# Single-residue edits in a minibinder against a Streptomyces HPt domain-containing protein

## Sequences and site

Target, an HPt domain-containing protein from an unclassified Streptomyces (possibly a single domain of it): MSASALLELDRQLDSEDAAAVLAAAWDIFGMATKLAHSITFDEGSDELQAMIASQQCSEGQDRLPLPETSRPVTAPPPGPGAAGLAPYVRLLEHVSDALTRLSAGEVADEASARALVEVGELASGAARALSFVRGQ

Starting design, an 85-residue minibinder: SSSEKESKEEKSHIIKALENFLKNLKDPDSPELEQVIKALKDFLKNGYGGNEEEIKILIEILEKFKDGELSLEEALEKLREFRNQ

Predicted structure:
């Protein structure tokens, strides 16, 4: 069930509707914040990388506009090992790509475009941190 | 009991992770140190783990290292001493 929700969020990131993209990114950041928190103290986790991933996702969510409709998404438990985190790493990378795409389009002003780039950088940083939590 | 035992294990793991992080850090002015400090402050704000006072001490040590008040060796020694408490 939750794996289907991840696929839906991933597809929404490719929407032509900027509001849909921003809402999906907001939901992904919230979900990833909780995921990174939940694995921080798991045996074998790199605690600092998990904390960094969670912080960057939380900040990314705070910087995005609150969506008019929010679909609370509970992350399914990740599979074992570093491979179990890979879908979430790729999803955060897709958030970065989607926000960069929106920033290159016709946004309201240059400050808004720069803000989207900065949030995209938070997503990319979170993806990198998350990729290191369960080893190399 | 079990909450206290978990907090001591979490304290030990966090401190050891910080020691390893500092040993591999190329430059105290690097953005990675700022990232770690920011992440610890956020973790403190959210109250996870019940290690609030311990995390405040860790942040102080890292900020003194970042500001040049502690050398790398001094910061590592303070982390080791705190880990052993």
């Amino acid at each position: 069930m939750s794996a289907s929700a991840l696929l839906e969020l991933d597809r929404q990131l490719d929407s032509e509707d900027a509001a849909a993209v921003l809402a999906a990114a907001w939901d992904i950041f919230g979900m990833a914040t909780k995921l990174a928190h939940s694995i921080t103290f798991d045996e074998g986790s790199d605690e600092l990388q998990a904390m960094i991933a969670s912080q960057q996702c939380s900040e990314g969510q705070d910087r995005l506009p609150l969506p008019e409709t929010s679909r609370p998404v509970t992350a399914p438990p990740p599979g074992p090992g570093a491979a179990g985190l890979a879908p979430y790493v790729r999803l955060l990378e897709h958030v970065s790509d989607a926000l960069t795409r929106l920033s290159a389009g016709e946004v309201a002003d240059e400050a808004s475009a720069r803000a989207l780039v900065e949030v995209g950088e938070l997503a990319s940083g979170a993806a990198r941190a998350l990729s290191f939590v369960r080893g190399q | 009991s079990s909450s206290e035992k978990e907090s001591k294990e979490e304290k030990s793991h966090i401190i050891k992770a910080l020691e390893n992080f500092l040993k591999n850090l190329k430059d105290p002015d690097s953005p990675e140190l700022e990232q770690v400090i920011k992440a610890l402050k956020d973790f403190l704000k959210n109250g996870y783990g019940g290690n609030e006072e311990e995390i405040k001490i860790l942040i102080e040590i890292l900020e003194k290292f970042k500001d040049g008040e502690l050398s790398l060796e001094e910061a590592l020694e303070k982390l080791r001493e705190f880990r052993n408490q």

The site on the target ran from Thr33 to Glu59 and comprised two helical stretches joined by a loop, Phe41 to Ser45. It offered nonpolar side chains at Phe41, Leu48, Met51 and Ile52, alongside polar or charged ones such as His37, Glu47, Gln55 and Glu59. The starting design met this surface with its first two helices and with Tyr48 in a loop.

All structures and binding outcomes described here came from computational prediction, and none was measured. Each variant carried one edit to the binder and was compared with the baseline, the best design up to that point.

## Phe43Glu

Phe43, in the binder's second helix, lay against the target's His37, Phe41 and Met51, and was replaced with glutamate. The variant underperformed in silico, and the starting design remained the baseline. No reliable bound arrangement was obtained. Exchanging a broad hydrophobic ring for a carboxylate probably removed useful packing and put a charge where it was costly to bury.

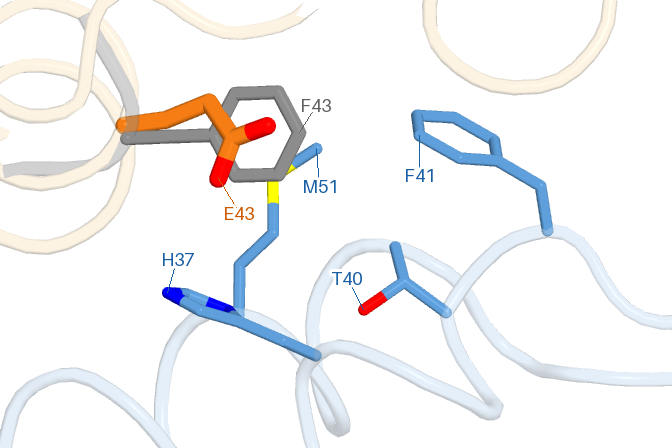
Phe43Glu laid onto the earlier design's pose, with the old side chain in gray, the new one in orange and the target's His37, Thr40, Phe41 and Met51 in blue. Only one of the repeated predictions is pictured each time, with dashes for its possible hydrogen bonds; only those that persist from model to model count as bonds in the text.

## Ala39Leu

Leucine was introduced one helical turn earlier, where the binder's Ala39 touched the target's Met51 and Ile52. The edit was predicted to be damaging and was dropped. The complex could not be modelled with confidence. Although leucine matches those neighbours in chemistry, it may have been too bulky for a spot where a methyl group already reached the target.

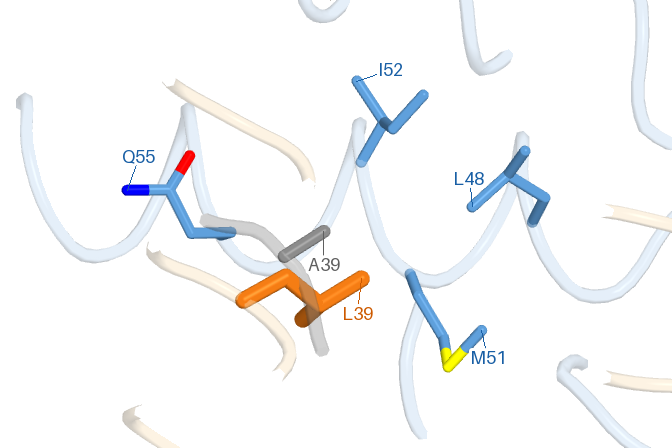
Ala39Leu beside the target's Leu48, Met51, Ile52 and Gln55.

## Asn20Lys

Asn20, in the binder's first helix, had no consistent contact with the target and was changed to lysine. This variant was superior by the score and became the baseline. Lys20 made no consistent contact either, so the interface did not explain the gain. Lysine's greater helix propensity, or a positive charge facing an acidic site at long range, could have contributed.

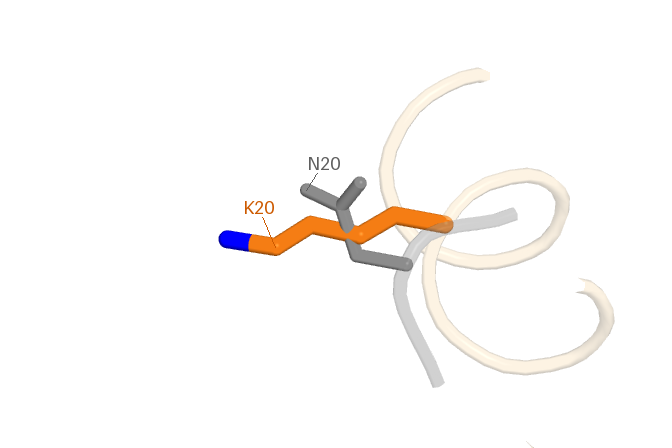
Asn20Lys, with no target residue near enough to be drawn.

## Ile14Arg

The binder's Ile14, which rested on the target's Phe41 and Met51 from the first helix, was replaced with arginine. The result was inferior by the score, and isoleucine was retained. The prediction gave no dependable placement of the binder. A long, charged side chain was presumably a poor substitute for a compact hydrophobic one between two nonpolar partners.

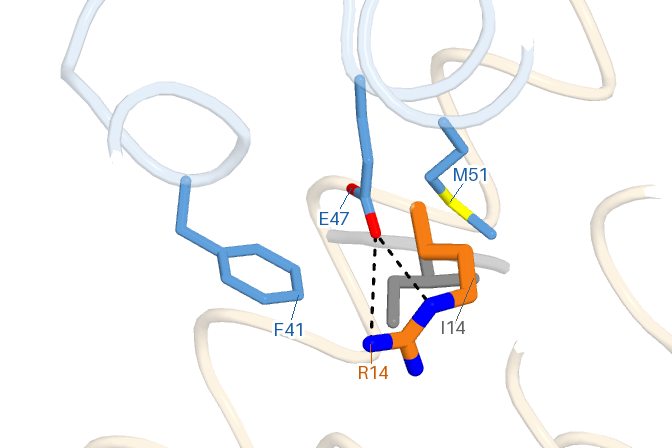
Ile14Arg near the target's Phe41, Glu47 and Met51.

## Phe43Trp

In the baseline, the binder's Phe43 contacted the target's Phe41 and Met51. Its replacement with tryptophan was predicted to be tolerated, with no clear change, and the baseline stood. Trp43 kept those partners and also reached the target's His37 and Thr40. The position appeared to have room for a larger aromatic ring, although the wider contact brought no evident benefit.

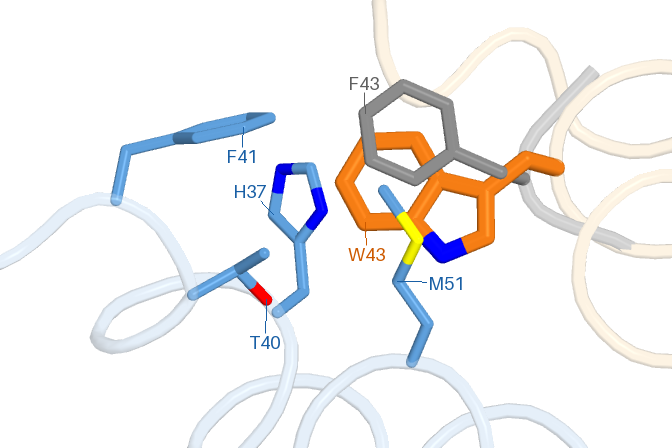
Phe43Trp among the target's His37, Thr40, Phe41 and Met51.

## Gln35Pro

Proline was substituted for Gln35, which leaned on the target's Ile52 from the binder's second helix. The variant underperformed the baseline in silico and was set aside. Its binding mode was left uncertain. Proline cannot donate a backbone hydrogen bond and may have distorted the helix, and losing glutamine's reach toward Ile52 could also have mattered.

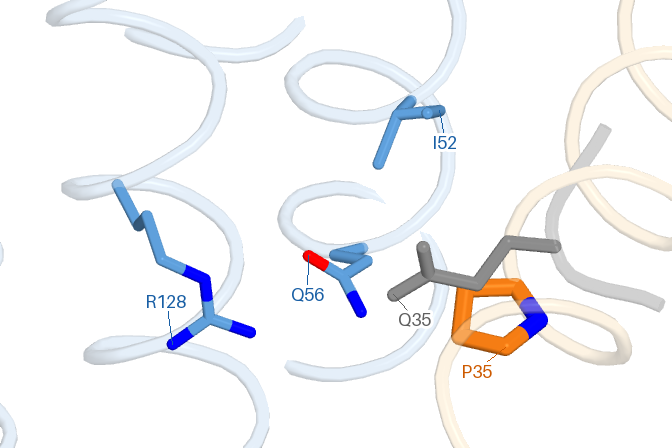
Gln35Pro with the target's Ile52, Gln56 and Arg128.

## Asp42Phe

Asp42, in the binder's second helix, touched the target's Gln55 and was exchanged for phenylalanine. The variant outperformed the baseline in silico by a large margin and replaced it, carrying Lys20 forward as well.

Phe42 spread across the target's Ser54, Gln55 and Ser58. Nearby, the binder's Leu40 gained contact with the target's Met51, and its Phe43 with the target's Thr40 and Ser54. The ring probably covered this uncharged stretch of helix better than a short carboxylate could, seating the second helix more closely. Removing a negative charge in the vicinity of the target's Glu59 may also have helped.

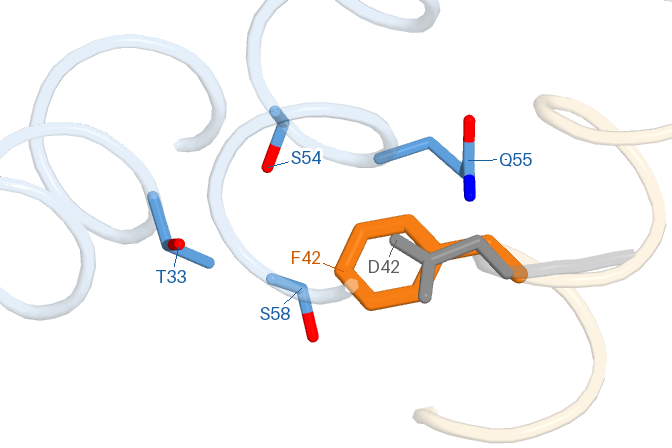
Asp42Phe alongside the target's Thr33, Ser54, Gln55 and Ser58.

## Glu10Phe

In the first helix, the binder's Glu10 lay against the target's Phe41 and was changed to phenylalanine. The two designs were comparable by the score, so the edit was not adopted. Phe10 still touched Phe41. The binder's Ile14 traded the target's Met51 for Glu47, and its Phe43 lost the target's Ser54. Any benefit from pairing the rings may have been offset by these shifts.

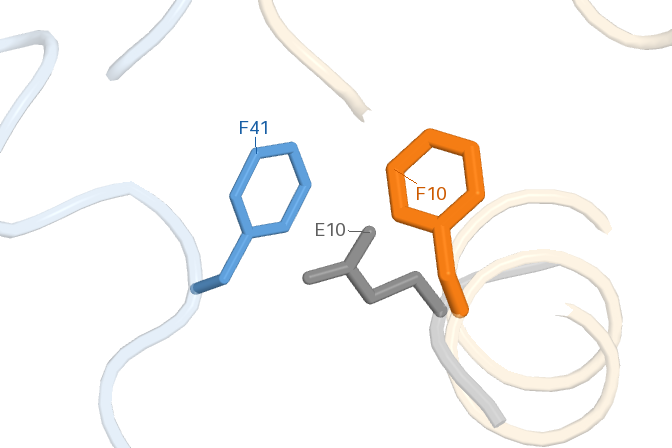
Glu10Phe next to the target's Phe41.

## Tyr48His

Histidine replaced the binder's loop residue Tyr48, which contacted the target's His37. This edit was predicted to be severely damaging and was discarded. His48 met the target's Phe41 instead of His37. Elsewhere, the target's Leu48 lost the binder's Phe21 and gained its Val36, while the binder's Ile14 picked up the target's Glu47. The smaller ring may have been unable to hold this edge of the interface, allowing the binder to shift.

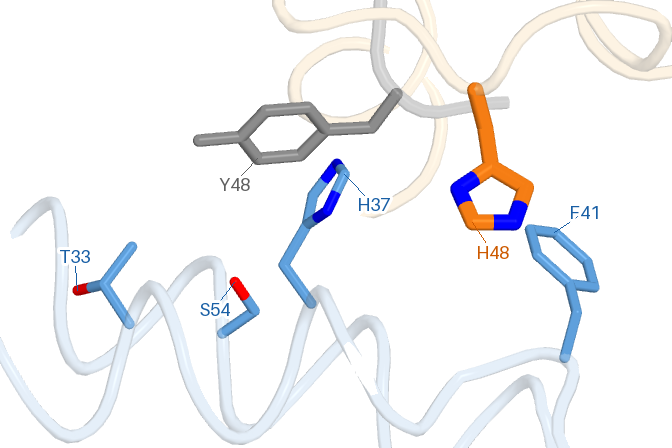
Tyr48His with the target's Thr33, His37, Phe41 and Ser54.

## Lys38Tyr

Lys38, in the binder's second helix, ran along the target's Gln55 and formed a salt bridge with its Glu59. With tyrosine in its place, the design was inferior by the score, and lysine stayed. Tyr38 only grazed Gln55, and the salt bridge was gone. The likely explanation was that a rigid, neutral ring supplied neither the charge nor the flexible reach of lysine.

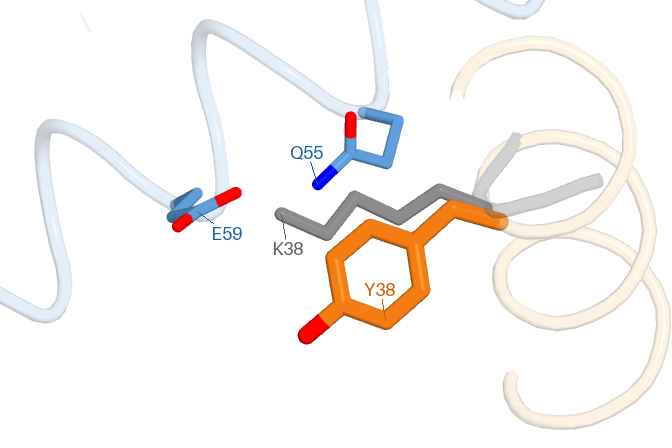
Lys38Tyr facing the target's Gln55 and Glu59.

## Phe21Ile

The binder's Phe21, one of the first-helix residues around the target's Leu48, was changed to isoleucine. The variant underperformed heavily in silico and was not kept. Ile21 still touched Leu48, as the binder's Val36 now did, but the binder's Leu40 lost the target's Met51. Preserving a hydrophobic contact was therefore not enough. The smaller, β-branched side chain probably filled the space less well and altered how the helices sat.

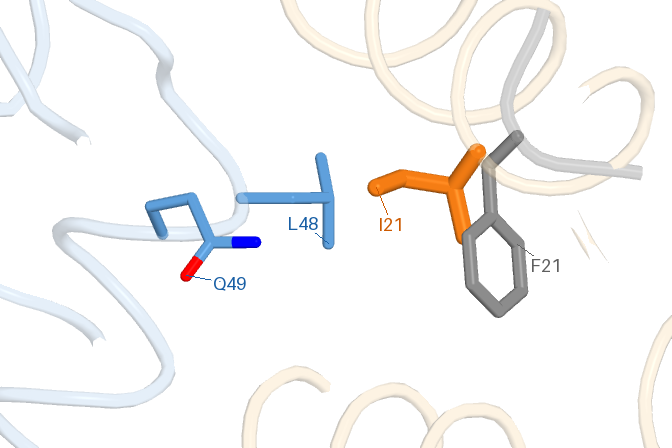
Phe21Ile beside the target's Leu48 and Gln49.

## Phe43Leu

With Phe42 in the baseline, the binder's Phe43 touched the target's His37, Thr40, Phe41, Met51 and Ser54. Leucine at this position proved far inferior by the score and was rejected. Leu43 reached only Met51, which in turn lost contact with the binder's Ile14. Hydrophobicity alone seemed insufficient, as leucine lacked the broad, flat face that phenylalanine and tryptophan share.

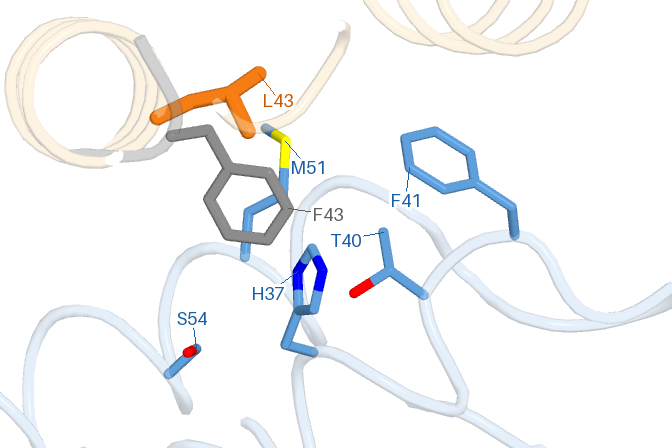
Phe43Leu among the target's His37, Thr40, Phe41, Met51 and Ser54.

## Leu18Ile

Leu18, in the binder's first helix, contacted the target's Leu48 and was replaced by its isomer, isoleucine. The edit was predicted to be damaging, leaving the baseline unchanged. Ile18 had no persistent contact with the target. Moving the branch closer to the backbone probably shortened the reach toward Leu48, despite the identical side-chain composition.

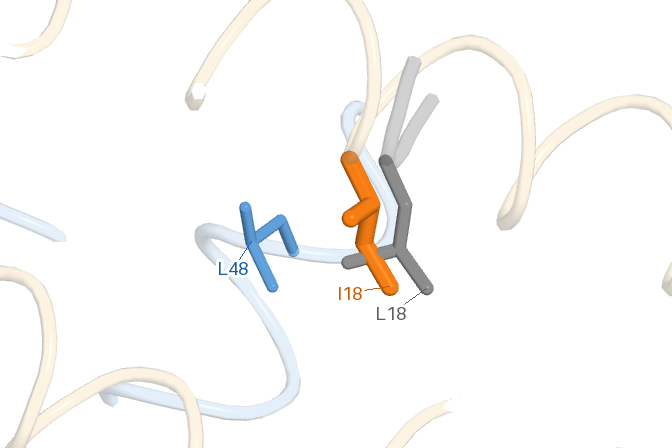
Leu18Ile near the target's Leu48.

## Phe43His

Histidine was placed at the binder's position 43, where phenylalanine spanned the target's His37, Thr40, Phe41, Met51 and Ser54. In silico, the variant underperformed by a wide margin, and phenylalanine was retained. His43 kept only Met51. The binder's Ala17 also lost the target's Leu48, and its Leu40 lost Met51. Taken with the glutamate, tryptophan and leucine variants, this suggested a need for a ring both large and hydrophobic, which the small, polar imidazole did not meet.

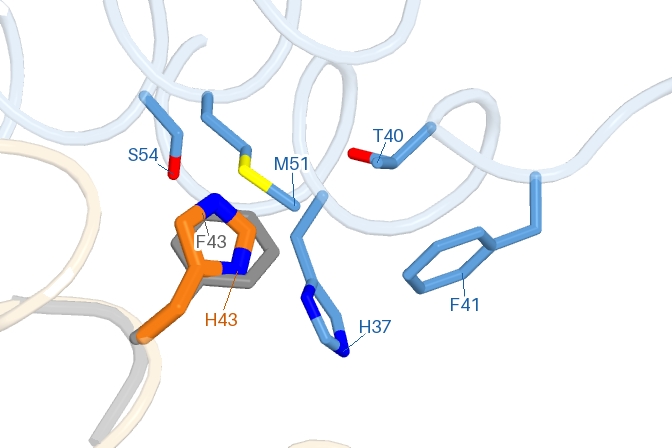
Phe43His with the target's His37, Thr40, Phe41, Met51 and Ser54.

## His13Arg

His13, in the binder's first helix, made only marginal contact with the target's Glu47 and was changed to arginine. The edit was predicted to be advantageous and joined Lys20 and Phe42 in the baseline.

Arg13 formed a salt bridge with Glu47, lay against that residue and the target's Phe41, and hydrogen-bonded to the backbone of the target's Phe41, Asp42 and Ser45. The binder's Ile14 moved from the target's Met51 to Phe41, while its Phe43 lost the target's Phe41 and Ser54. The new polar interactions apparently outweighed those losses. Arginine's length and guanidinium donors suit an acidic loop with accessible backbone carbonyls, a very different setting from the nonpolar one at neighbouring position 14.

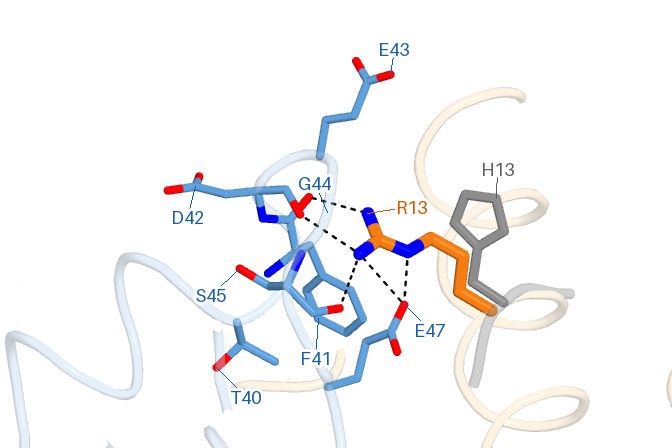
His13Arg at the target's Thr40, Phe41, Asp42, Glu43, Gly44, Ser45 and Glu47.

## Asp29Lys

Asp29, in a binder loop with no consistent target contact, was replaced with lysine. The charge reversal was neutral by the score and was not carried forward. Lys29 likewise stayed clear of the target, although the binder's Ile14 regained the target's Met51. Added positive charge thus did not appear to help at every position.

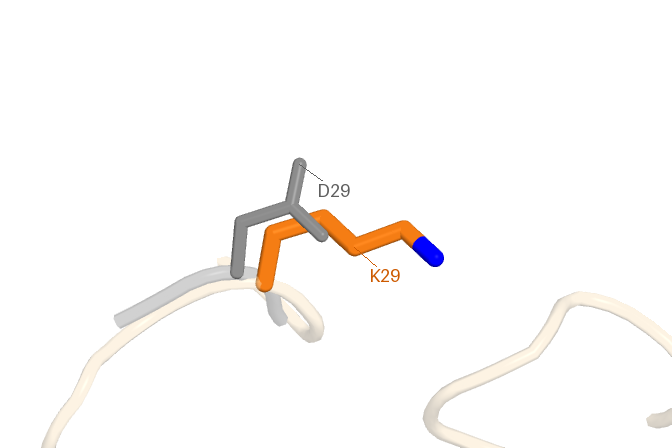
Asp29Lys, with no target residue within drawing range.

## The final design

The best design combined His13Arg, Asn20Lys and Asp42Phe. It was far superior to the starting design by the score, and its interface was predicted with confidence.

Final sequence: SSSEKESKEEKSRIIKALEKFLKNLKDPDSPELEQVIKALKFFLKNGYGGNEEEIKILIEILEKFKDGELSLEEALEKLREFRNQ

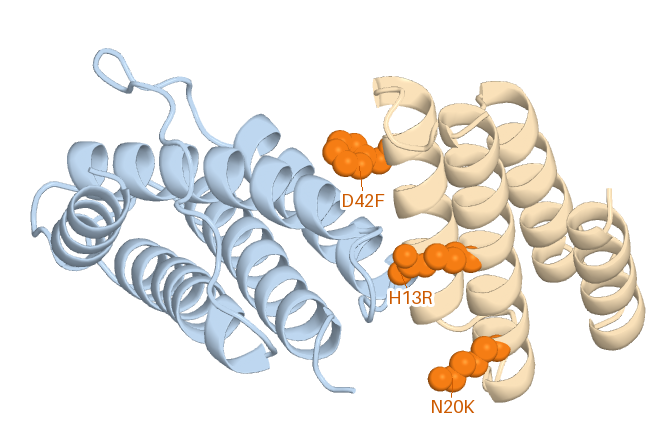
The whole final complex, with the target in pale blue, the binder in pale orange and the side chains that differ from the start as orange spheres.

## What the predictions favor against this target

The predictions favored a closely fitted hydrophobic centre over the target's Phe41, Leu48, Met51 and Ile52. In the binder's first helix, this meant Ile14 against Phe41, and Leu18 and Phe21 against Leu48. In the second, it meant a small Ala39 against Met51 and Ile52, and a large hydrophobic aromatic at position 43, either phenylalanine or tryptophan.

Around that centre, they favored phenylalanine at binder position 42 over the target's Ser54, Gln55 and Ser58, the largest predicted gain, and tyrosine at binder position 48 against the target's His37. Positive side chains were preferred where they met acidic partners, with the binder's Arg13 at the target's Glu47 and adjoining loop backbone, and its Lys38 at the target's Glu59. Lys20 was also favored, without an evident contact.

The predictions argued against charged residues at binder positions 14 and 43, added bulk at 39, proline at 35 and loss of the salt bridge at 38. They also disfavored smaller or differently branched side chains at 18, 21, 43 and 48, even when the chemistry looked conservative.